The target is a carboxypeptidase regulatory-like domain-containing protein from Pirellulaceae.

Target sequence: MNRIWQSALALSAIACALWCGGCGSSEPPTGQVAGKVTYQGEPVTKGVVTFVNSETGIGASSELDSSGAYRIESVRAGDYQVAIQPPSAPSPEEMAEGAKAEKSPIPAKYHDPQASGLTATVNEGANTADFDVQ

Starting minibinder sequence: SERLRRIARQIREIHRLYREELEWRQLKDEARFRLVAAGYDDPELKEEFERNERIEKEKEEEYLEAFYRFKRENQ

Backbone model:
């Protein structure tokens, strides 16, 4: 009886040690990104901010809020090309409640990460990336 | 009544068109991801993305027109 329970405790301790030992050394550094987008000095309140890693092609995105702000909670550190993409059409229910289909308020070149000319470098920890597009 | 049946058909059509637009939105986004992962230099992936983008825009327009037509006709 005691031998079975002692073996279960030993196995649990070994598994825990292996799990803990692997977690701290292999994770890539990440940061949080927040910022604002303006067009000719006015907040862009409709659209999606998209970051695309220049080396890996891995992306992260966030919708713009009513103040023109965005926030992405976890982004791998690195260099990014950035696009500000058009908003999606609202659902029938949202449209019935008064939402309107909105066009992108900014020139089409900013919709494409490679054509936008917008870049950001993300470091570990907190990052601010503001975009004032023309 | 016939009016209520017409309204129900219009609402079903609006939702059908919205679901179709959502499907093309997903296909466009998946094609964009593949194109970005290839570094924007695969001409077949670029053509697929551009085609899906065009179709998604057409489906969005069909959905919005159906909604605004319904609104005009039913005040």
């Amino acid at each position: 009886m005691n031998r079975i329970w002692q073996s279960a405790l030993a196995l649990s301790a070994i598994a825990c040690a292996l799990w803990c030992g692997g977690c701290g050394s292999s994770e890539p550094p990440t940061g949080q990104v927040a910022g604002k987008v303006t067009y000719q000095g006015e907040p862009v309140t409709k659209g999606v901010v998209t970051f695309v890693n220049s080396e890996t092609g891995i992306g992260a995105s966030s919708e713009l809020d009513s103040s023109g702000a965005y926030r992405i909670e976890s982004v791998r550190a690195g260099d990014y090309q950035v696009a500000i993409q058009p908003p999606s059409a609202p659902s029938p229910e949202e449209m019935a409640e008064g939402a309107k289909a909105e066009k992108s308020p900014i020139p089409a070149k900013y919709h494409d990460p490679q054509a936008s000319g917008l870049t950001a470098t993300v470091n570990e920890g907190a990052n601010t990336a503001d975009f004032d597009v023309q | 009544s016939e009016r209520l049946r017409r309204i129900a058909r219009q609402i079903r059509e609006i939702h059908r068109l919205y679901r179709e637009e959502l499907e093309w939105r997903q296909l466009k986004d998946e094609a964009r991801f593949r194109l970005v992962a290839a570094g924007y230099d695969d001409p077949e992936l670029k053509e697929e993305f551009e085609r899906n983008e065009r179709i998604e825009k057409e489906k969005e327009e069909e959905y919005l027109e159906a909604f605004y037509r319904f609104k005009r006709e039913n005040q």

All structures and outcomes described here are computed predictions, with no binding measurement behind them.

The first round changed the binder from F to P at position 33 and from Y to L at position 63, and it ranked far worse than the starting design. F33, in the first helix, had only grazed target G57. Y63, in the second, had lain against target A89 and P92 and hydrogen-bonded to the backbone of P90 and S91. The variant could not be placed reliably on the target. Proline disrupts helices and leucine cannot form side-chain hydrogen bonds, so either substitution could have been responsible.

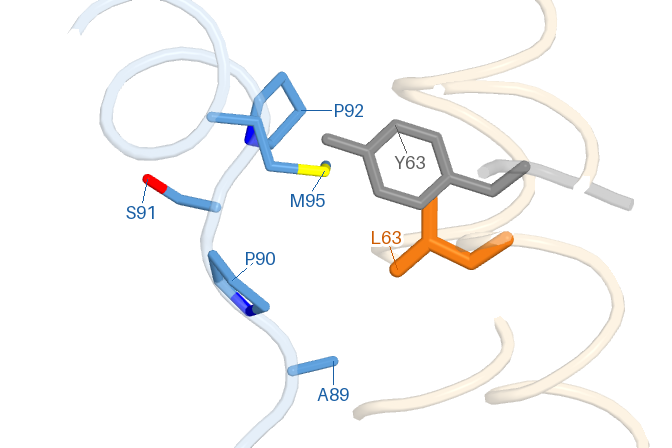
Y to L at binder position 63 beside target A89, P90, S91, P92 and M95, with the old side chain gray, the new one orange and the target's residues blue. Throughout, dashed lines are the polar contacts of just the one model drawn; the text goes by what most predictions agree on, which may be fewer bonds.

In round two, F to L at position 67 brought a large predicted loss. F67, in the second helix, had rested on target M95, and with leucine the modelled binding mode became uncertain. Both residues are hydrophobic, which suggests that the size or flat face of the ring mattered. Methionine often pairs well with aromatic rings.

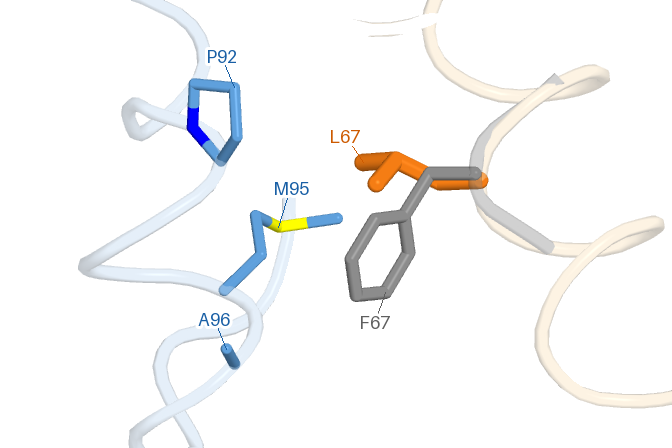
F to L at binder position 67, overlaid on the earlier design's pose, with target P92, M95 and A96.

Round three, E to A at position 65, left predicted affinity about the same. Neither residue kept a lasting contact with the target, so this second-helix position apparently had little part in recognition. The substitution was not retained.

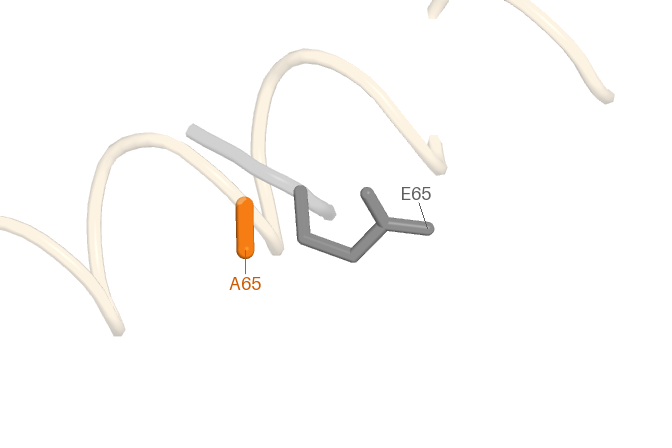
E to A at binder position 65, with no target residue near enough to be drawn.

Round four combined Y to R at position 40 with F to Y at position 67, and ranked about level with the start. In the loop between the binder's helices, Y40 had leaned on target Q114, whereas arginine found no steady partner. Y67 preserved the contact with target M95 and added hydrogen bonds to the backbone of M95 and A96. The two effects might have been small or might have cancelled, and neither substitution was kept.

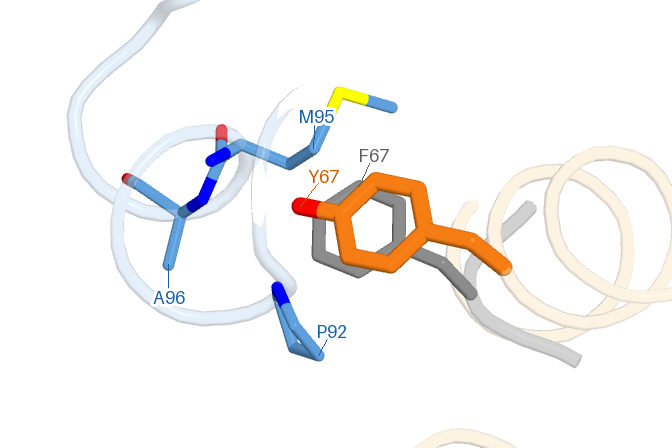
F to Y at binder position 67, with target P92, M95 and A96.

Y to F at position 18, in round five, made no appreciable difference to predicted binding. Either ring lay against target S91 and P92 from the first helix, so the hydroxyl appeared dispensable. The starting design remained the running best.

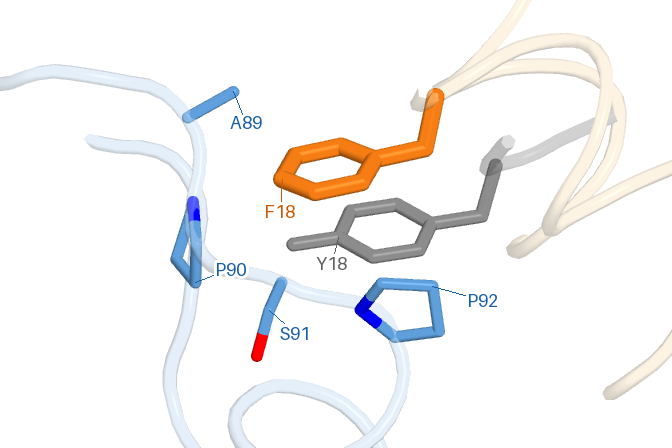
Y to F at binder position 18, with target A89, P90, S91 and P92.

Round six paired K to R at position 28 with Y to G at position 40 and produced a better predicted binder, which became the running best. Position 28, in the first helix, had no persistent target contact with either side chain. G40 merely brushed target Q114, where the tyrosine had packed. Added contact therefore did not explain the gain. Glycine may have eased the turn between the helices, but its share could not be separated from that of R28.

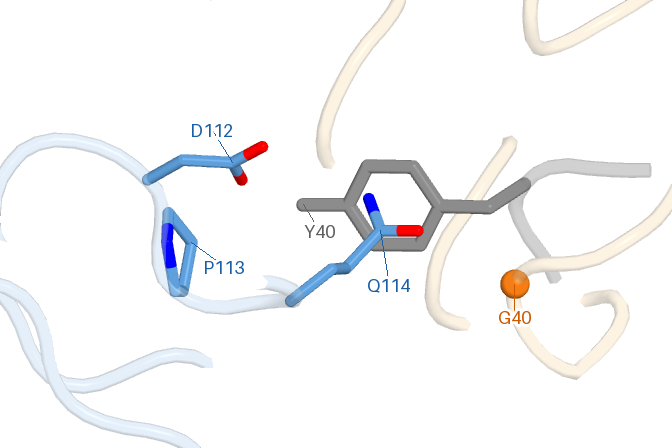
Y to G at binder position 40, with target D112, P113 and Q114.

In round seven, R to F at position 25 and Y to Q at position 63 were predicted to weaken binding greatly. R25, in the first helix, had only skimmed target S88 and A89. Y63 had lain against target A89, P92 and M95 while bonding to the backbone of P90 and S91. No dependable pose emerged. Glutamine can form hydrogen bonds but lacks tyrosine's reach and broad surface, a plausible cause that remained entangled with the change at position 25.

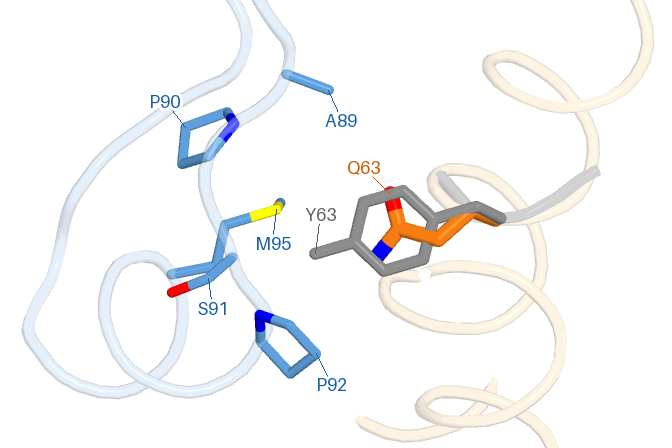
Y to Q at binder position 63, overlaid on the earlier design's pose, with target A89, P90, S91, P92 and M95.

Round eight made E to D at position 60, and predicted affinity fell sharply. E60, in the second helix, had packed against target A89, and the aspartate variant had no well-defined placement. Since the charge was unchanged, the shorter side chain or aspartate's lower helix propensity may have been at fault.

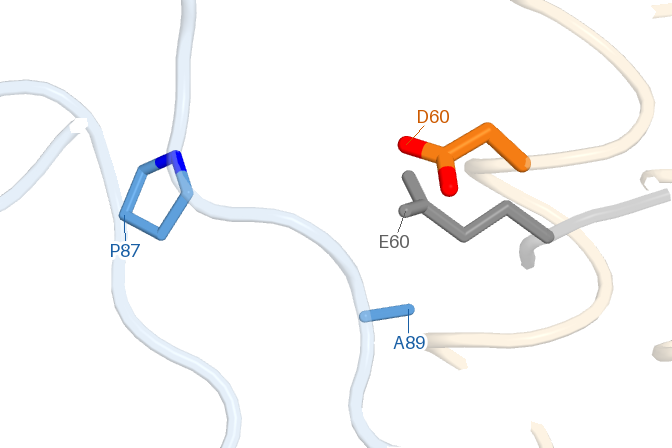
E to D at binder position 60, with target P87 and A89.

G to F at position 40, in round nine, ranked far worse than the running best. The ring settled against target Q114, which glycine had hardly reached, but binder F33 lost its packing on target G57 and binder V36 lost its own on Q114. A bulky loop residue seemed to gain a local contact at the expense of the neighboring helix's fit.

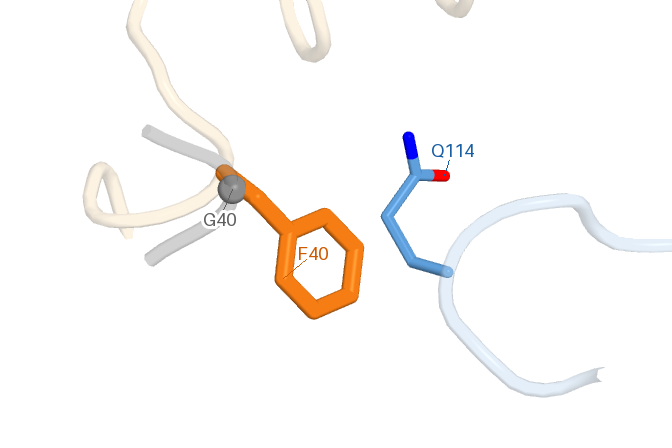
G to F at binder position 40, with target Q114.

Round ten, R to Q at position 32, gave a predicted gain and was carried forward. Arginine in this first-helix position had packed on P113 in a target loop. Glutamine kept that contact and added a hydrogen bond to Q85 on a target strand. The shorter, neutral amide, which can both donate and accept hydrogen bonds, was probably a closer match for its polar partner.

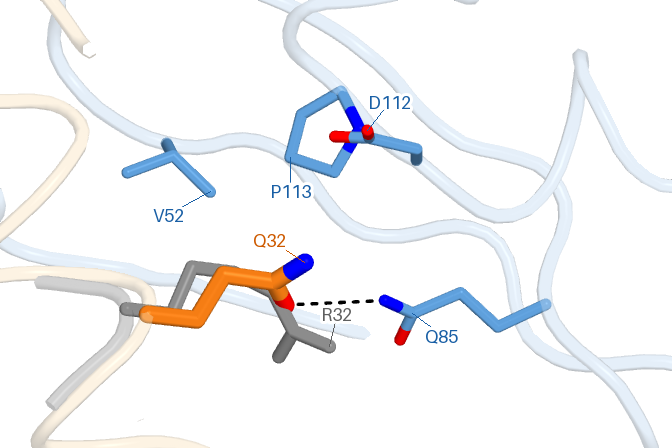
R to Q at binder position 32, with target V52, Q85, D112 and P113.

Round eleven introduced E to I at position 60 and L to K at position 64, yielding a much poorer predicted binder. I60 only grazed target A89 and A101, where glutamate had packed on A89. K64 lay against target A101 as leucine had. Elsewhere, binder R25 gained packing on target S88 and binder Y63 on M95, but binder H15 lost its hydrogen bond to target E93. Isoleucine may have fitted poorly, or lysine's charge may have been unwelcome beside a nonpolar residue; the pair did not distinguish these possibilities.

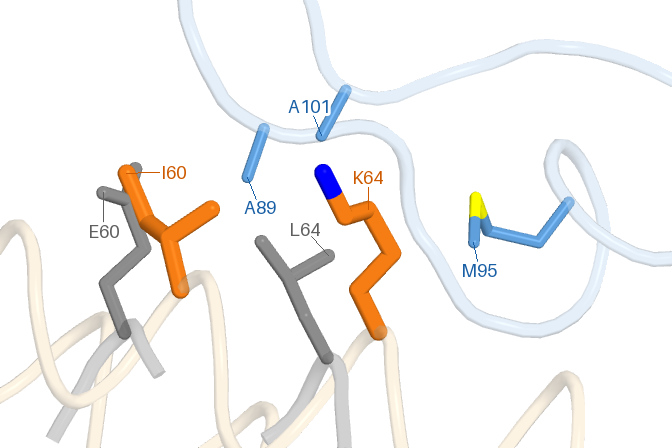
E to I at binder position 60 and L to K at position 64, with target A89, M95 and A101.

A to G at position 37, in round twelve, was predicted to strengthen binding and joined the running best. Near the end of the first helix, alanine had lightly touched the target turn from S54 to G57. Glycine did likewise and also brushed N53. Removing the methyl group may have let the backbones sit closer, although such faint contacts offered only a partial explanation.

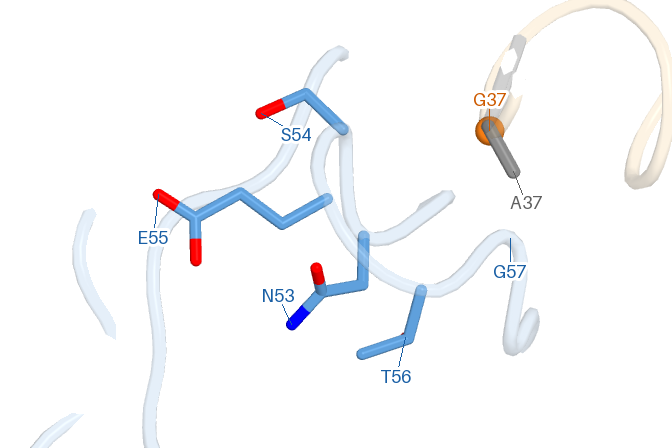
A to G at binder position 37, with target N53, S54, E55, T56 and G57.

Round thirteen made R to Y at position 25 and F to Y at position 33, with a large predicted loss. R25 had still been only marginally in touch with target S88 and A89, while F33 by now lay on the target's strands at T50, V52 and G59. The variant could not be positioned with confidence. A hydroxyl might have crowded that flat patch, or a ring might have been unsuitable at position 25, but neither was tested alone.

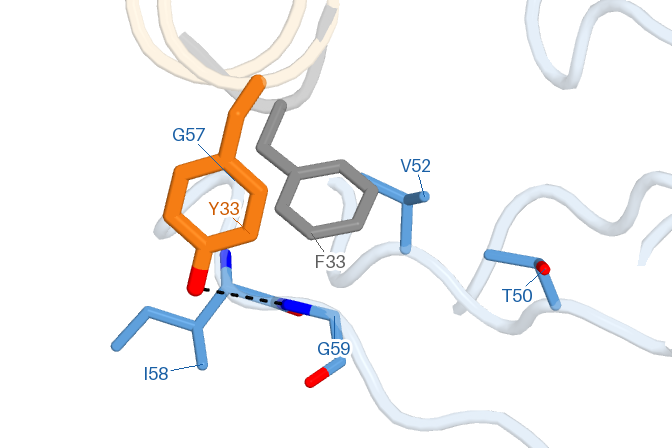
F to Y at binder position 33, with target T50, V52, G57, I58 and G59.

With Y to E at position 18 in round fourteen, predicted affinity dropped steeply. The tyrosine had covered target S91 and P92, and glutamate left the pose unresolved. Because phenylalanine had been tolerated, the likely requirement was a ring against the proline. A negative charge near target E93 may have added to the cost.

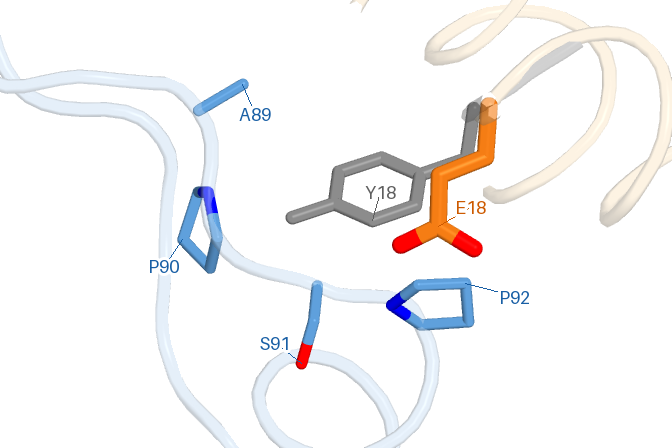
Y to E at binder position 18, overlaid on the earlier design's pose, with target A89, P90, S91 and P92.

Round fifteen combined H to F at position 15 with E to Y at position 21, both in the first helix; it ranked better and became the running best. H15 had packed on target P92 and hydrogen-bonded to E93, whereas F15 packed on both. E21 had lacked a steady partner, but Y21 lay on target A89 and bonded to its backbone. Farther along, binder R25 gained packing on target S88 and a hydrogen bond to the P86 backbone, and binder R28 bonded to target Q85. The helix appeared to be seated more fully, though neither substitution could be credited alone.

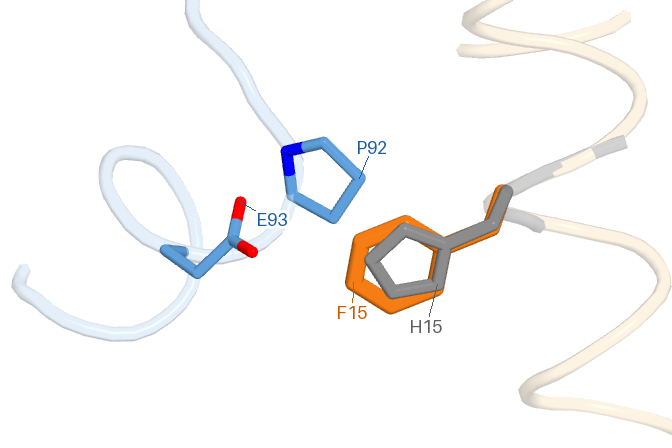
H to F at binder position 15, with target P92 and E93.

Round sixteen tried F to Y at position 67 by itself, and the ranking was essentially unchanged. Phenylalanine had packed on target M95 and A96. Tyrosine packed on M95 and bonded to the backbone of both, while binder Y63 lost its bond to the target S91 backbone. That trade may explain why the new hydrogen bonds brought no predicted benefit. F67 was retained.

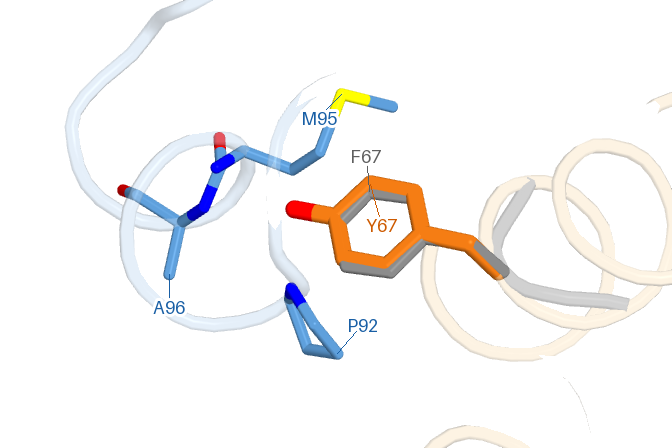
F to Y at binder position 67, with target P92, M95 and A96.

The best design overall came from round fifteen and carried F15, Y21, R28, Q32, G37 and G40. It ranked far better than the start, and its interface was predicted with confidence.

Final sequence: SERLRRIARQIREIFRLYREYLEWRQLRDEAQFRLVGAGGDDPELKEEFERNERIEKEKEEEYLEAFYRFKRENQ

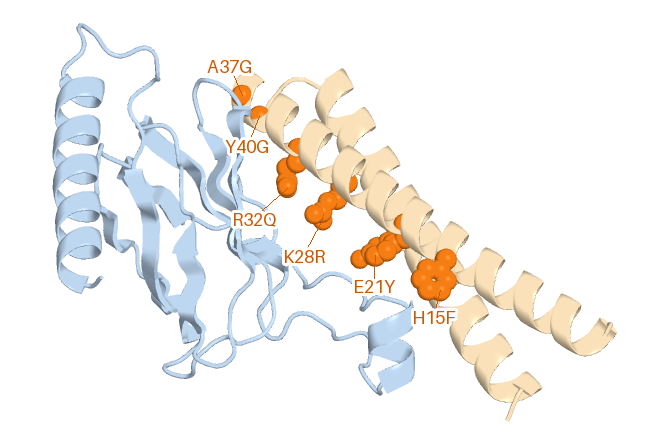
The whole final complex, with the target pale blue, the binder pale orange and the side chains that differ from the start as orange spheres.

The predictions favor a binder that surrounds the target's A89 to A96 stretch with aromatic and other nonpolar side chains. Binder I14, F15, Y18 and Y63 gather around target P92, and binder L64, F67 and Y68 cover target M95. Positions 18 and 67 accept either F or Y. Y21 and Y63 combine packing with hydrogen bonds to the target's backbone, and glutamate is the preferred residue of those tried at position 60, beside target A89.

Farther along the first helix, the models favor polar side chains, with R25 reaching target P86 and S88, and R28 and Q32 meeting target Q85. Binder F33 and V36 then cover the strand surface around target V52, followed by glycine at positions 37 and 40.

The clearest things to avoid, by these predictions, are glutamate at position 18, aspartate at 60, leucine at 67 and phenylalanine at 40. Replacing Y63, F33 or L64, or putting a ring at position 25, also looks risky, although that evidence comes only from paired substitutions.